Target, the ribonuclease P protein component from an unclassified Candidatus Omnitrophota bacterium: MHSHSFSRKESLKKNSSIKAVLDNGICHKSKSINVYILKNPRANINKAAFICKKALHQKKSVLRNRVRRILKEAYRQTKFILPAGYDIVIVGTKITQDTLSKEIEREILNVFKKIAFSDIKK

Starting binder, a 118-residue nanobody: QWQLVESGGGLVQAGGSLRLSCTASGFTLSDKTSGWYRQTAGNEREWVAFIFKSGVTLYADSVKGRFTISRDNAKNTVYLQMNSLKPEDTAVYYCATLINSERSEFSWGQGTPVTVSS

A model of the two together, with the target as the first chain:
């Protein structure tokens, strides 16, 4: 059995759960992405979903899939900064062929650092 | 055998500087995220600075502007330049490298003590 199943436990899969984060979460707007974060008091892990905004690269499925892959990869590299117990939705709003993955990482880190800092306990 | 070895710790007066080094053997740092944590007695380790495999850097607010993280790929070494040291910076400093980003799993060094006297 591959370890693939561990990454699936960190995926926010239900449409109702994604909608709850978009409706009730705090939106952190950035240059290329919006990051919605909702505390989930029942959870001891973080779960995330990655969305290419509907208007972005409309009807261009290869580009839209690339947006989601860039978001997922940037999240994977940065998620260790965020404390456990959050549901997260990352929406690609302005990502082009020229957008560098490190730009997305920086945008995510700026958001996650703020949350980690506000939750710091001695 | 995969190892991280820290060096450069010691005793220094407040306002002084130290440069910590972390050299990897058995694996390459150039394609990995690496960073520094520190720990005082009786407390959890706290992150200090990271250099991501992409080259992006991140600093804790308490050290921003005073500490600089860098990587020398030819020497397979990550550095932490610590300037304007304060007694509050006294801790054991640990090098850490993210070996599995999916699981947020780190490999750790043994630690190098830093003492900043007033």
């Amino acid at each position: 059995m591959h370890s693939h199943s561990f990454s699936r436990k960190e995926s926010l899969k239900k449409n109702s759960s994604i909608k709850a984060v978009l409706d009730n979460g705090i939106c952190h707007k950035s240059k290329s992405i919006n990051v919605y974060i909702l505390k989930n008091p029942r959870a001891n892990i973080n779960k995330a979903a990655f969305i290419c905004k509907k208007a972005l690269h409309q009807k261009k499925s290869v580009l839209r899939n690339r947006v989601r892959r860039i978001l997922k990869e940037a999240y994977r590299q940065t998620k260790f900064i965020l404390p456990a117990g959050y549901d997260i939705v990352i929406v690609g709003t302005k990502i082009t062929q020229d957008t560098l993955s490190k730009e997305i990482e920086r945008e995510i880190l700026n958001v996650f650092k703020k949350i980690a800092f506000s939750d710091i306990k001695k | 055998q995969w190892q991280l070895v820290e060096s450069g710790g010691g005793l220094v007066q407040a306002g002084g500087s130290l440069r910590l080094s972390c050299t990897a053997s058995g694996f390459t740092l150039s394609d990995k995220t690496s960073g520094w944590y520190r720990q005082t007695a009786g407390n959890e380790r706290e992150w200090v600075a990271f250099i991501f495999k992409s080259g992006v850097t991140l600093y804790a607010d308490s050290v921003k502007g005073r500490f600089t993280i860098s990587r020398d790929n030819a020497k397979n070494t990550v550095y932490l330049q610590m300037n304007s040291l304060k007694p509050e910076d006294t801790a054991v400093y640990y090098c850490a490298t993210l070996i599995n980003s999916e699981r947020s799993e780190f490999s750790w060094g043994q630690g190098t003590p830093v003492t900043v006297s007033s």

The site is mainly helical and includes target residues R76 to I81 and K102 to F117. It combines hydrophobic F80, I81 and L109 with charged R76, E105 and K113. The starting nanobody meets it chiefly through CDR2 and CDR3, with additional contacts from CDR1 and the framework. Numbering is sequential along each chain and follows no antibody scheme. However plausible they appear, all structures and binding effects here are computed, not measured. Each step makes a substitution in the parent, the best design up to that point.

The F50M variant is predicted to be a far weaker binder than the parent, here the starting design. In CDR2, F50 rests against target F80 and I81, whereas the methionine variant cannot be placed reliably on the target. Methionine is also hydrophobic, so the position appears to need the breadth or rigidity of the ring as well.

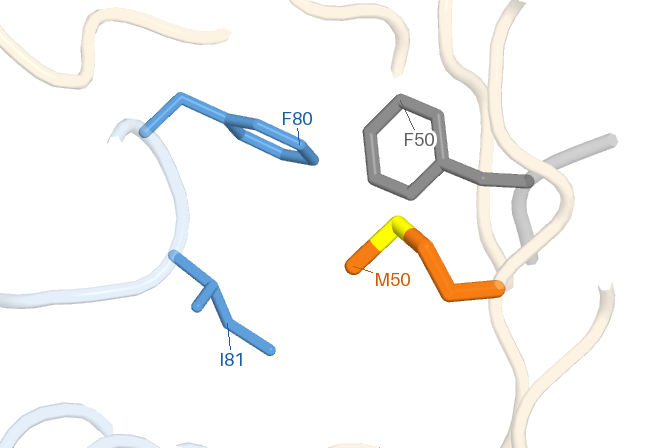
F50M beside target F80 and I81, with the old side chain in gray, the new one in orange and target residues in blue. Throughout, dashed lines are the polar contacts of just the one model drawn; the text follows the consensus of the predictions, so the two can differ.

Under S54N, modelled binding to the target is much worse. S54 in CDR2 forms a hydrogen bond with target E105, and with asparagine no dependable binding geometry emerges. An amide can also donate hydrogen bonds, but it may be too large for a place that suits a hydroxyl.

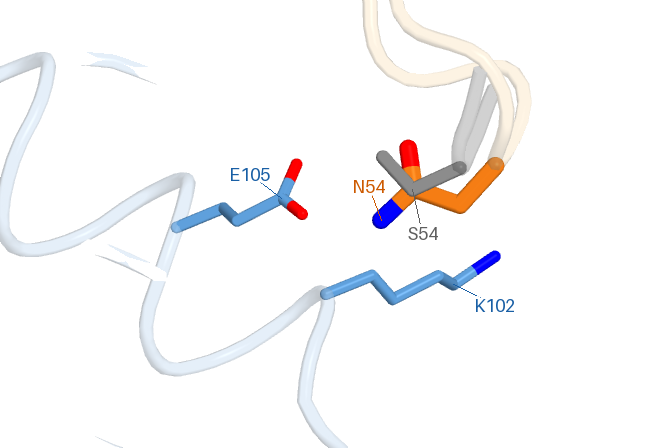
S54N laid onto the parent's pose, with target K102 and E105.

In terms of predicted binding, S101D is a large setback. S101 in CDR3 lies against target R76 and hydrogen-bonds to target Q77. The aspartate variant has no well-defined placement, so the cause is uncertain, but a nearby arginine is evidently not enough to make an acid favorable.

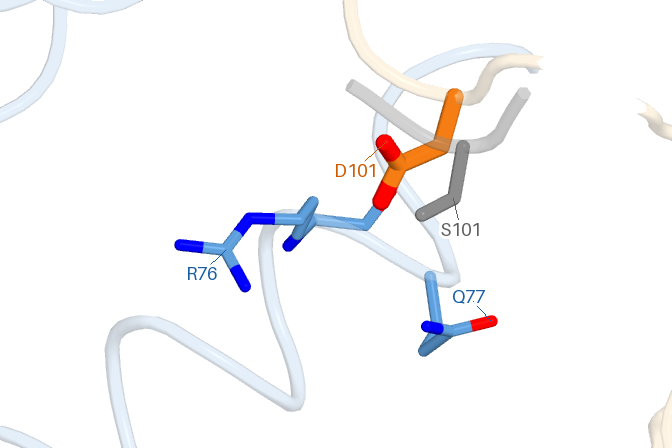
S101D superimposed on the parent's pose, with target R76 and Q77.

The E102D variant is expected to bind the target better and becomes the parent. Aspartate preserves this CDR3 residue's salt bridge to target R76 and its backbone hydrogen bond to target K79. It gives up the glutamate's packing against target S7 and R76, and binder K53 now sits near the like-charged R76. These changes do not readily explain a gain, although the shorter acid may hold the same salt bridge at a lower cost in flexibility.

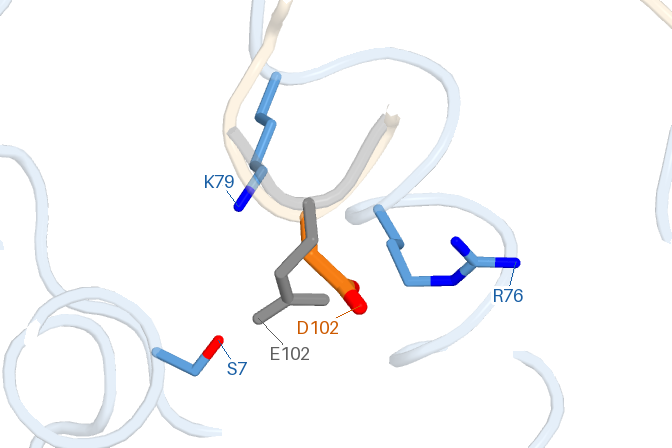
E102D with target S7, R76 and K79.

Relative to this parent, S101W seems to strongly disfavor formation of the modelled complex. Serine fits against target R76 and Q77, while tryptophan leaves the binding arrangement unresolved. The indole is probably too bulky for this part of CDR3.

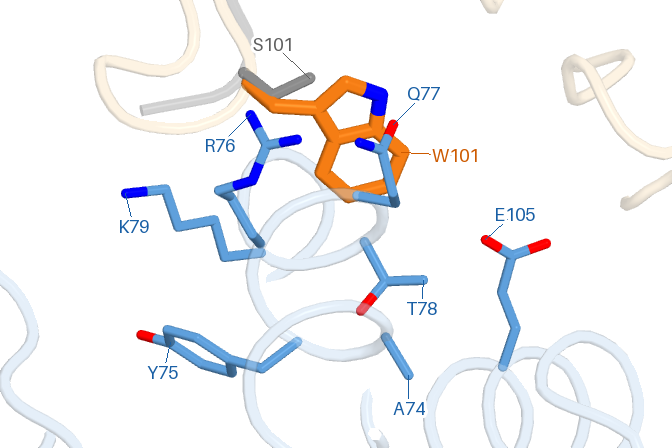
S101W laid onto the parent's pose, with target A74 through K79 and E105.

The S101P variant is a stronger predicted binder than the parent and is carried forward along with E102D. Proline keeps the contact with target R76 and replaces the hydrogen bond to target Q77 with packing, so that bond appears dispensable. The compact, uncharged ring may fit this surface well while restricting the loop to a shape suited to binding.

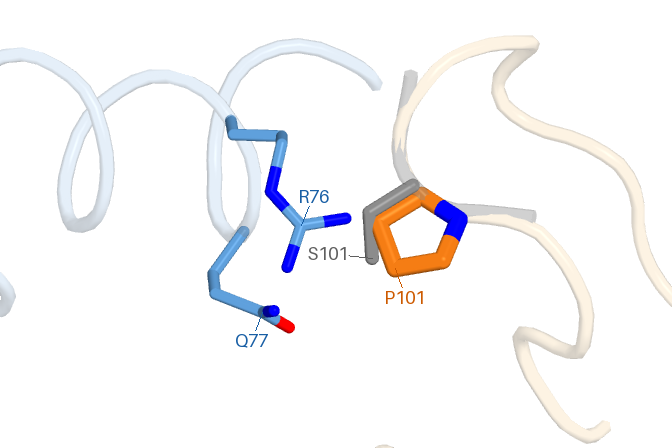
S101P with target R76 and Q77.

Under Y59F, computed binding is essentially unaffected, and the parent keeps its tyrosine. Either residue at this CDR2 position hydrogen-bonds to target K113 through the backbone. That interaction does not use the tyrosine hydroxyl, which probably explains why its removal matters so little.

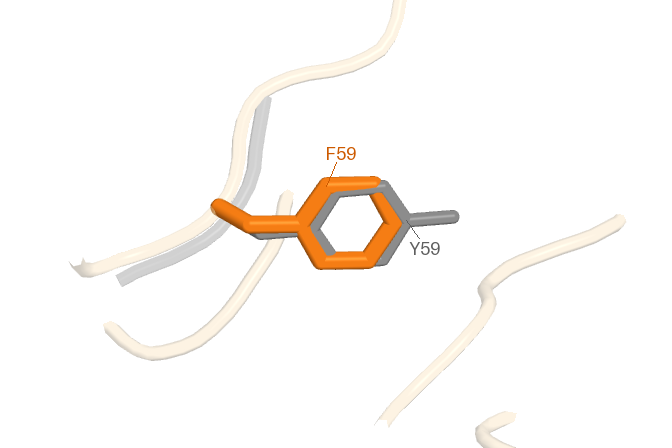
Y59F, with no target residue near enough to be drawn.

For predicted affinity, F50N is a major loss relative to the parent. A small polar amide replaces the ring that covers target F80 and I81, and no trustworthy complex results. Together with F50M, this suggests that the patch calls for a large, flat, nonpolar partner.

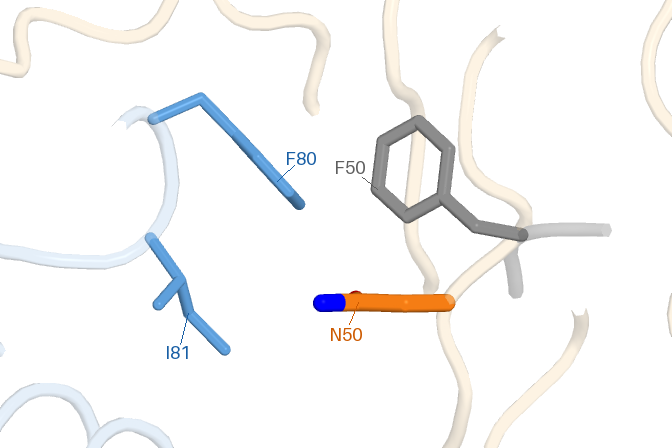
F50N with target F80 and I81.

The D102Y variant is dropped, as it is expected to bind far worse. In the current parent, D102 both lies against target R76 and forms a salt bridge with it. Tyrosine still touches R76, hydrogen-bonds to it and keeps the backbone bond to target K79, but it cannot pair charges. Elsewhere, binder W47 loses contact with target K113 and binder V56 with target K102. A neutral hydrogen bond seems a poor replacement for the salt bridge.

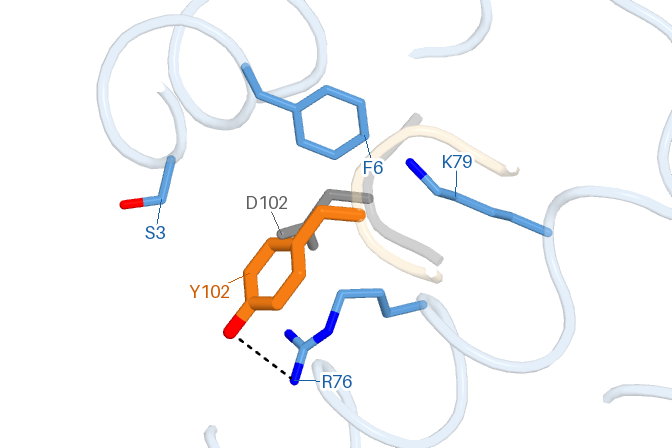
D102Y with target S3, F6, R76 and K79.

Compared with the parent, S54H is predicted to hinder complex formation severely. Histidine, like serine, contacts target K102, but the hydrogen bond to target E105 disappears. Since asparagine also fares badly, the likely requirement is a donor small enough to line up with that carboxylate.

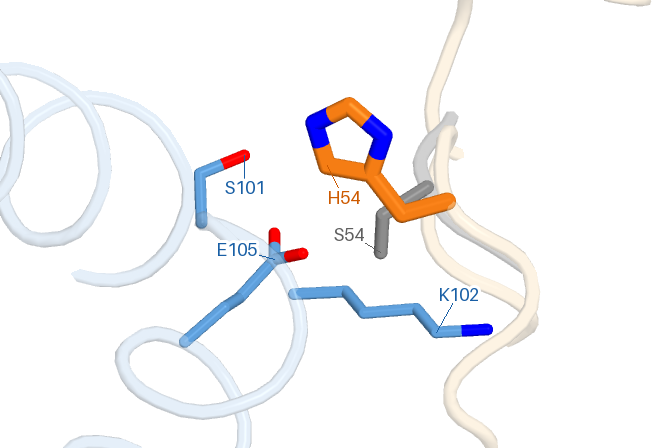
S54H with the target's S101, K102 and E105.

The D102V variant is modelled as a much weaker binder than the parent. Valine sits against target S5 and R76 and retains the backbone bond to target K79, yet the salt bridge is again absent. As with tyrosine, binder K53 is no longer close to R76, and any relief from repulsion fails to compensate. That two such different neutral residues both do poorly points to the negative charge as the important feature.

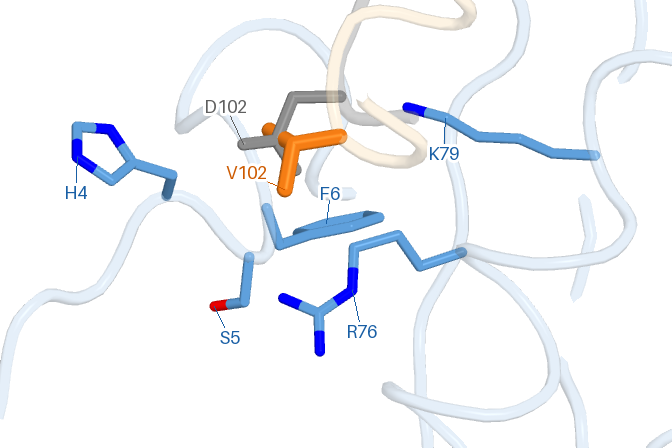
D102V with target H4, S5, F6, R76 and K79.

Under F106W, predicted binding is far poorer. Both rings at this CDR3 position touch target F80, so the local contact does not account for the result. The variant does lose the contacts of binder W47 with target K113 and binder V56 with target K102, and binder K53 moves away from target R76. The larger ring may shift the way the whole nanobody sits.

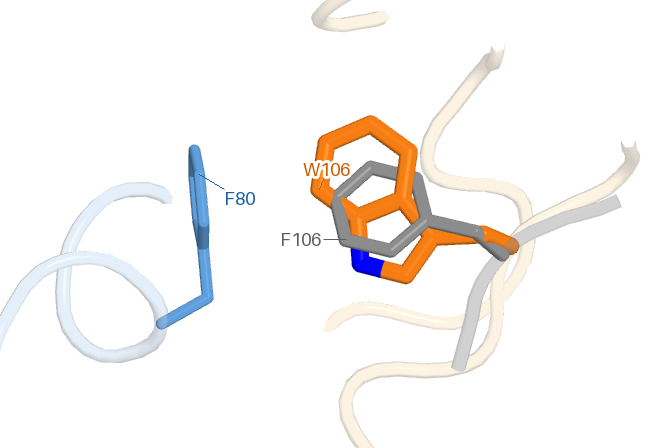
F106W with target F80.

In terms of computed binding, L98D falls well behind the parent. L98 in CDR3 belongs to the group of binder side chains surrounding target F80, and the aspartate variant finds no reliable orientation on the target. A carboxylate here would probably remove hydrophobic contact and also bury a charge against the ring.

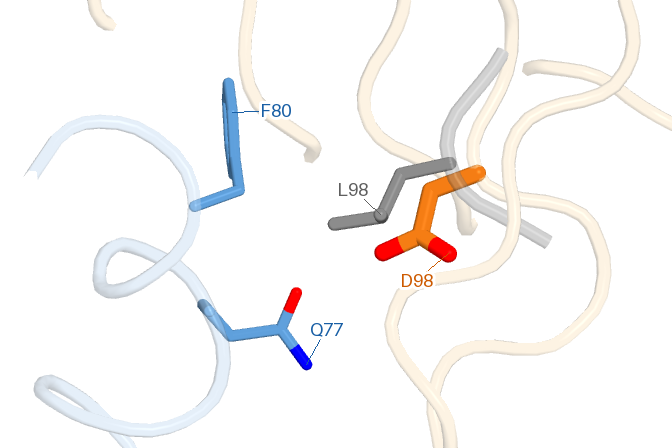
L98D superimposed on the parent's pose, with target Q77 and F80.

The P101D variant is discarded, with a far lower expected affinity. Proline lies along target R76 and Q77, while aspartate once more leaves the complex poorly defined. The acid does badly whether it replaces serine or proline, which suggests a problem with aspartate itself beyond any loss of loop rigidity.

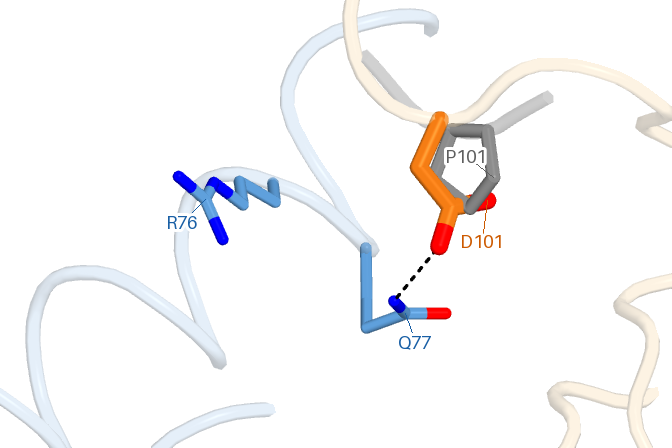
P101D with target R76 and Q77.

Relative to the parent, V56N seems to favor formation of the modelled complex, and it joins E102D and S101P in the new parent. V56 in CDR2 leans on target K102 and R106, whereas asparagine hydrogen-bonds to the backbone of target K102 and to target E105. Binder T57 also gains a backbone hydrogen bond to target R106, and binder K64 no longer lies near the like-charged target K113. An amide probably suits this polar stretch of helix because it satisfies groups that valine can only cover.

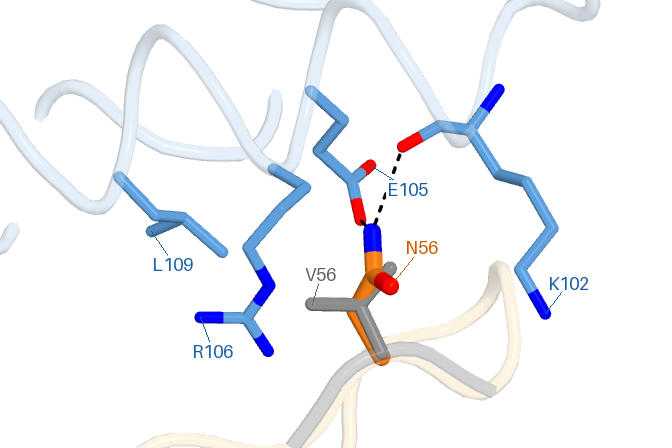
V56N with target K102, E105, R106 and L109.

The F52V variant is predicted to bind far more weakly than this parent and is not retained. F52 in CDR2 spans target T78, F80, E105 and L109, but valine reaches only E105. The ring appears to bridge the two helical stretches of the site, a distance that a short branched side chain cannot cover.

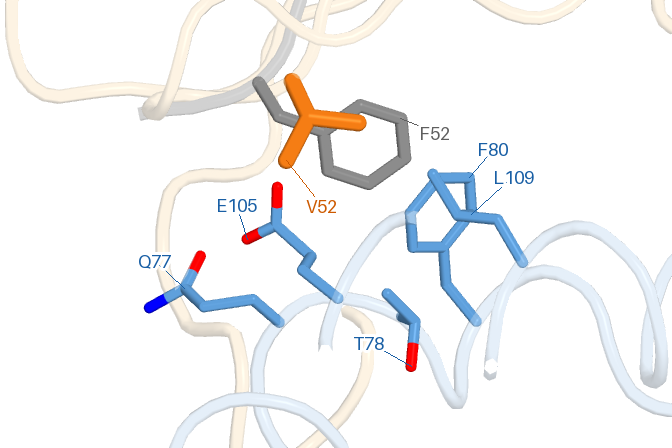
F52V with target Q77, T78, F80, E105 and L109.

The best design overall carries V56N, S101P and E102D. It is predicted to bind far better than the starting nanobody, and its interface is modelled with confidence.

Final sequence: QWQLVESGGGLVQAGGSLRLSCTASGFTLSDKTSGWYRQTAGNEREWVAFIFKSGNTLYADSVKGRFTISRDNAKNTVYLQMNSLKPEDTAVYYCATLINPDRSEFSWGQGTPVTVSS

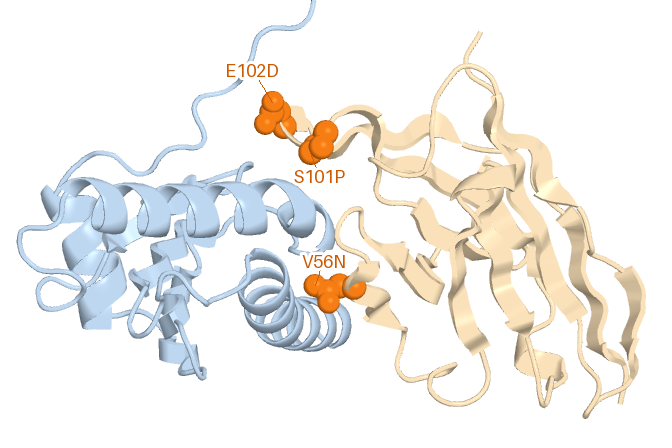
The whole final complex, with the target in pale blue, the binder in pale orange and the side chains that differ from the start as orange spheres.

The predictions favor a binder that encloses target F80 and the neighboring I81 and L109 with closely fitted hydrophobic side chains. Phenylalanine is preferred at binder positions 50, 52 and 106, and leucine at 98. Shape seems to count as much as hydrophobicity, since a flexible chain at 50, a smaller one at 52 and a larger ring at 106 all carry heavy predicted costs. Binder T33, L58 and S104 also line this patch, and framework W47 and D61 meet target K113, but these positions are not varied.

Around that core, the predictions favor short side chains matched to their partners. In CDR2 these are serine at 54 and asparagine at 56, both hydrogen-bonded to target E105. In CDR3 they are a compact, uncharged residue at 101, preferably proline, and an acid at 102, preferably aspartate, to pair with target R76. Binder position 59 acts through its backbone and accepts either tyrosine or phenylalanine. The substitutions to avoid are polar or charged residues at binder positions 50 and 98, larger residues at 54, bulk or negative charge at 101, and loss of the charge at 102.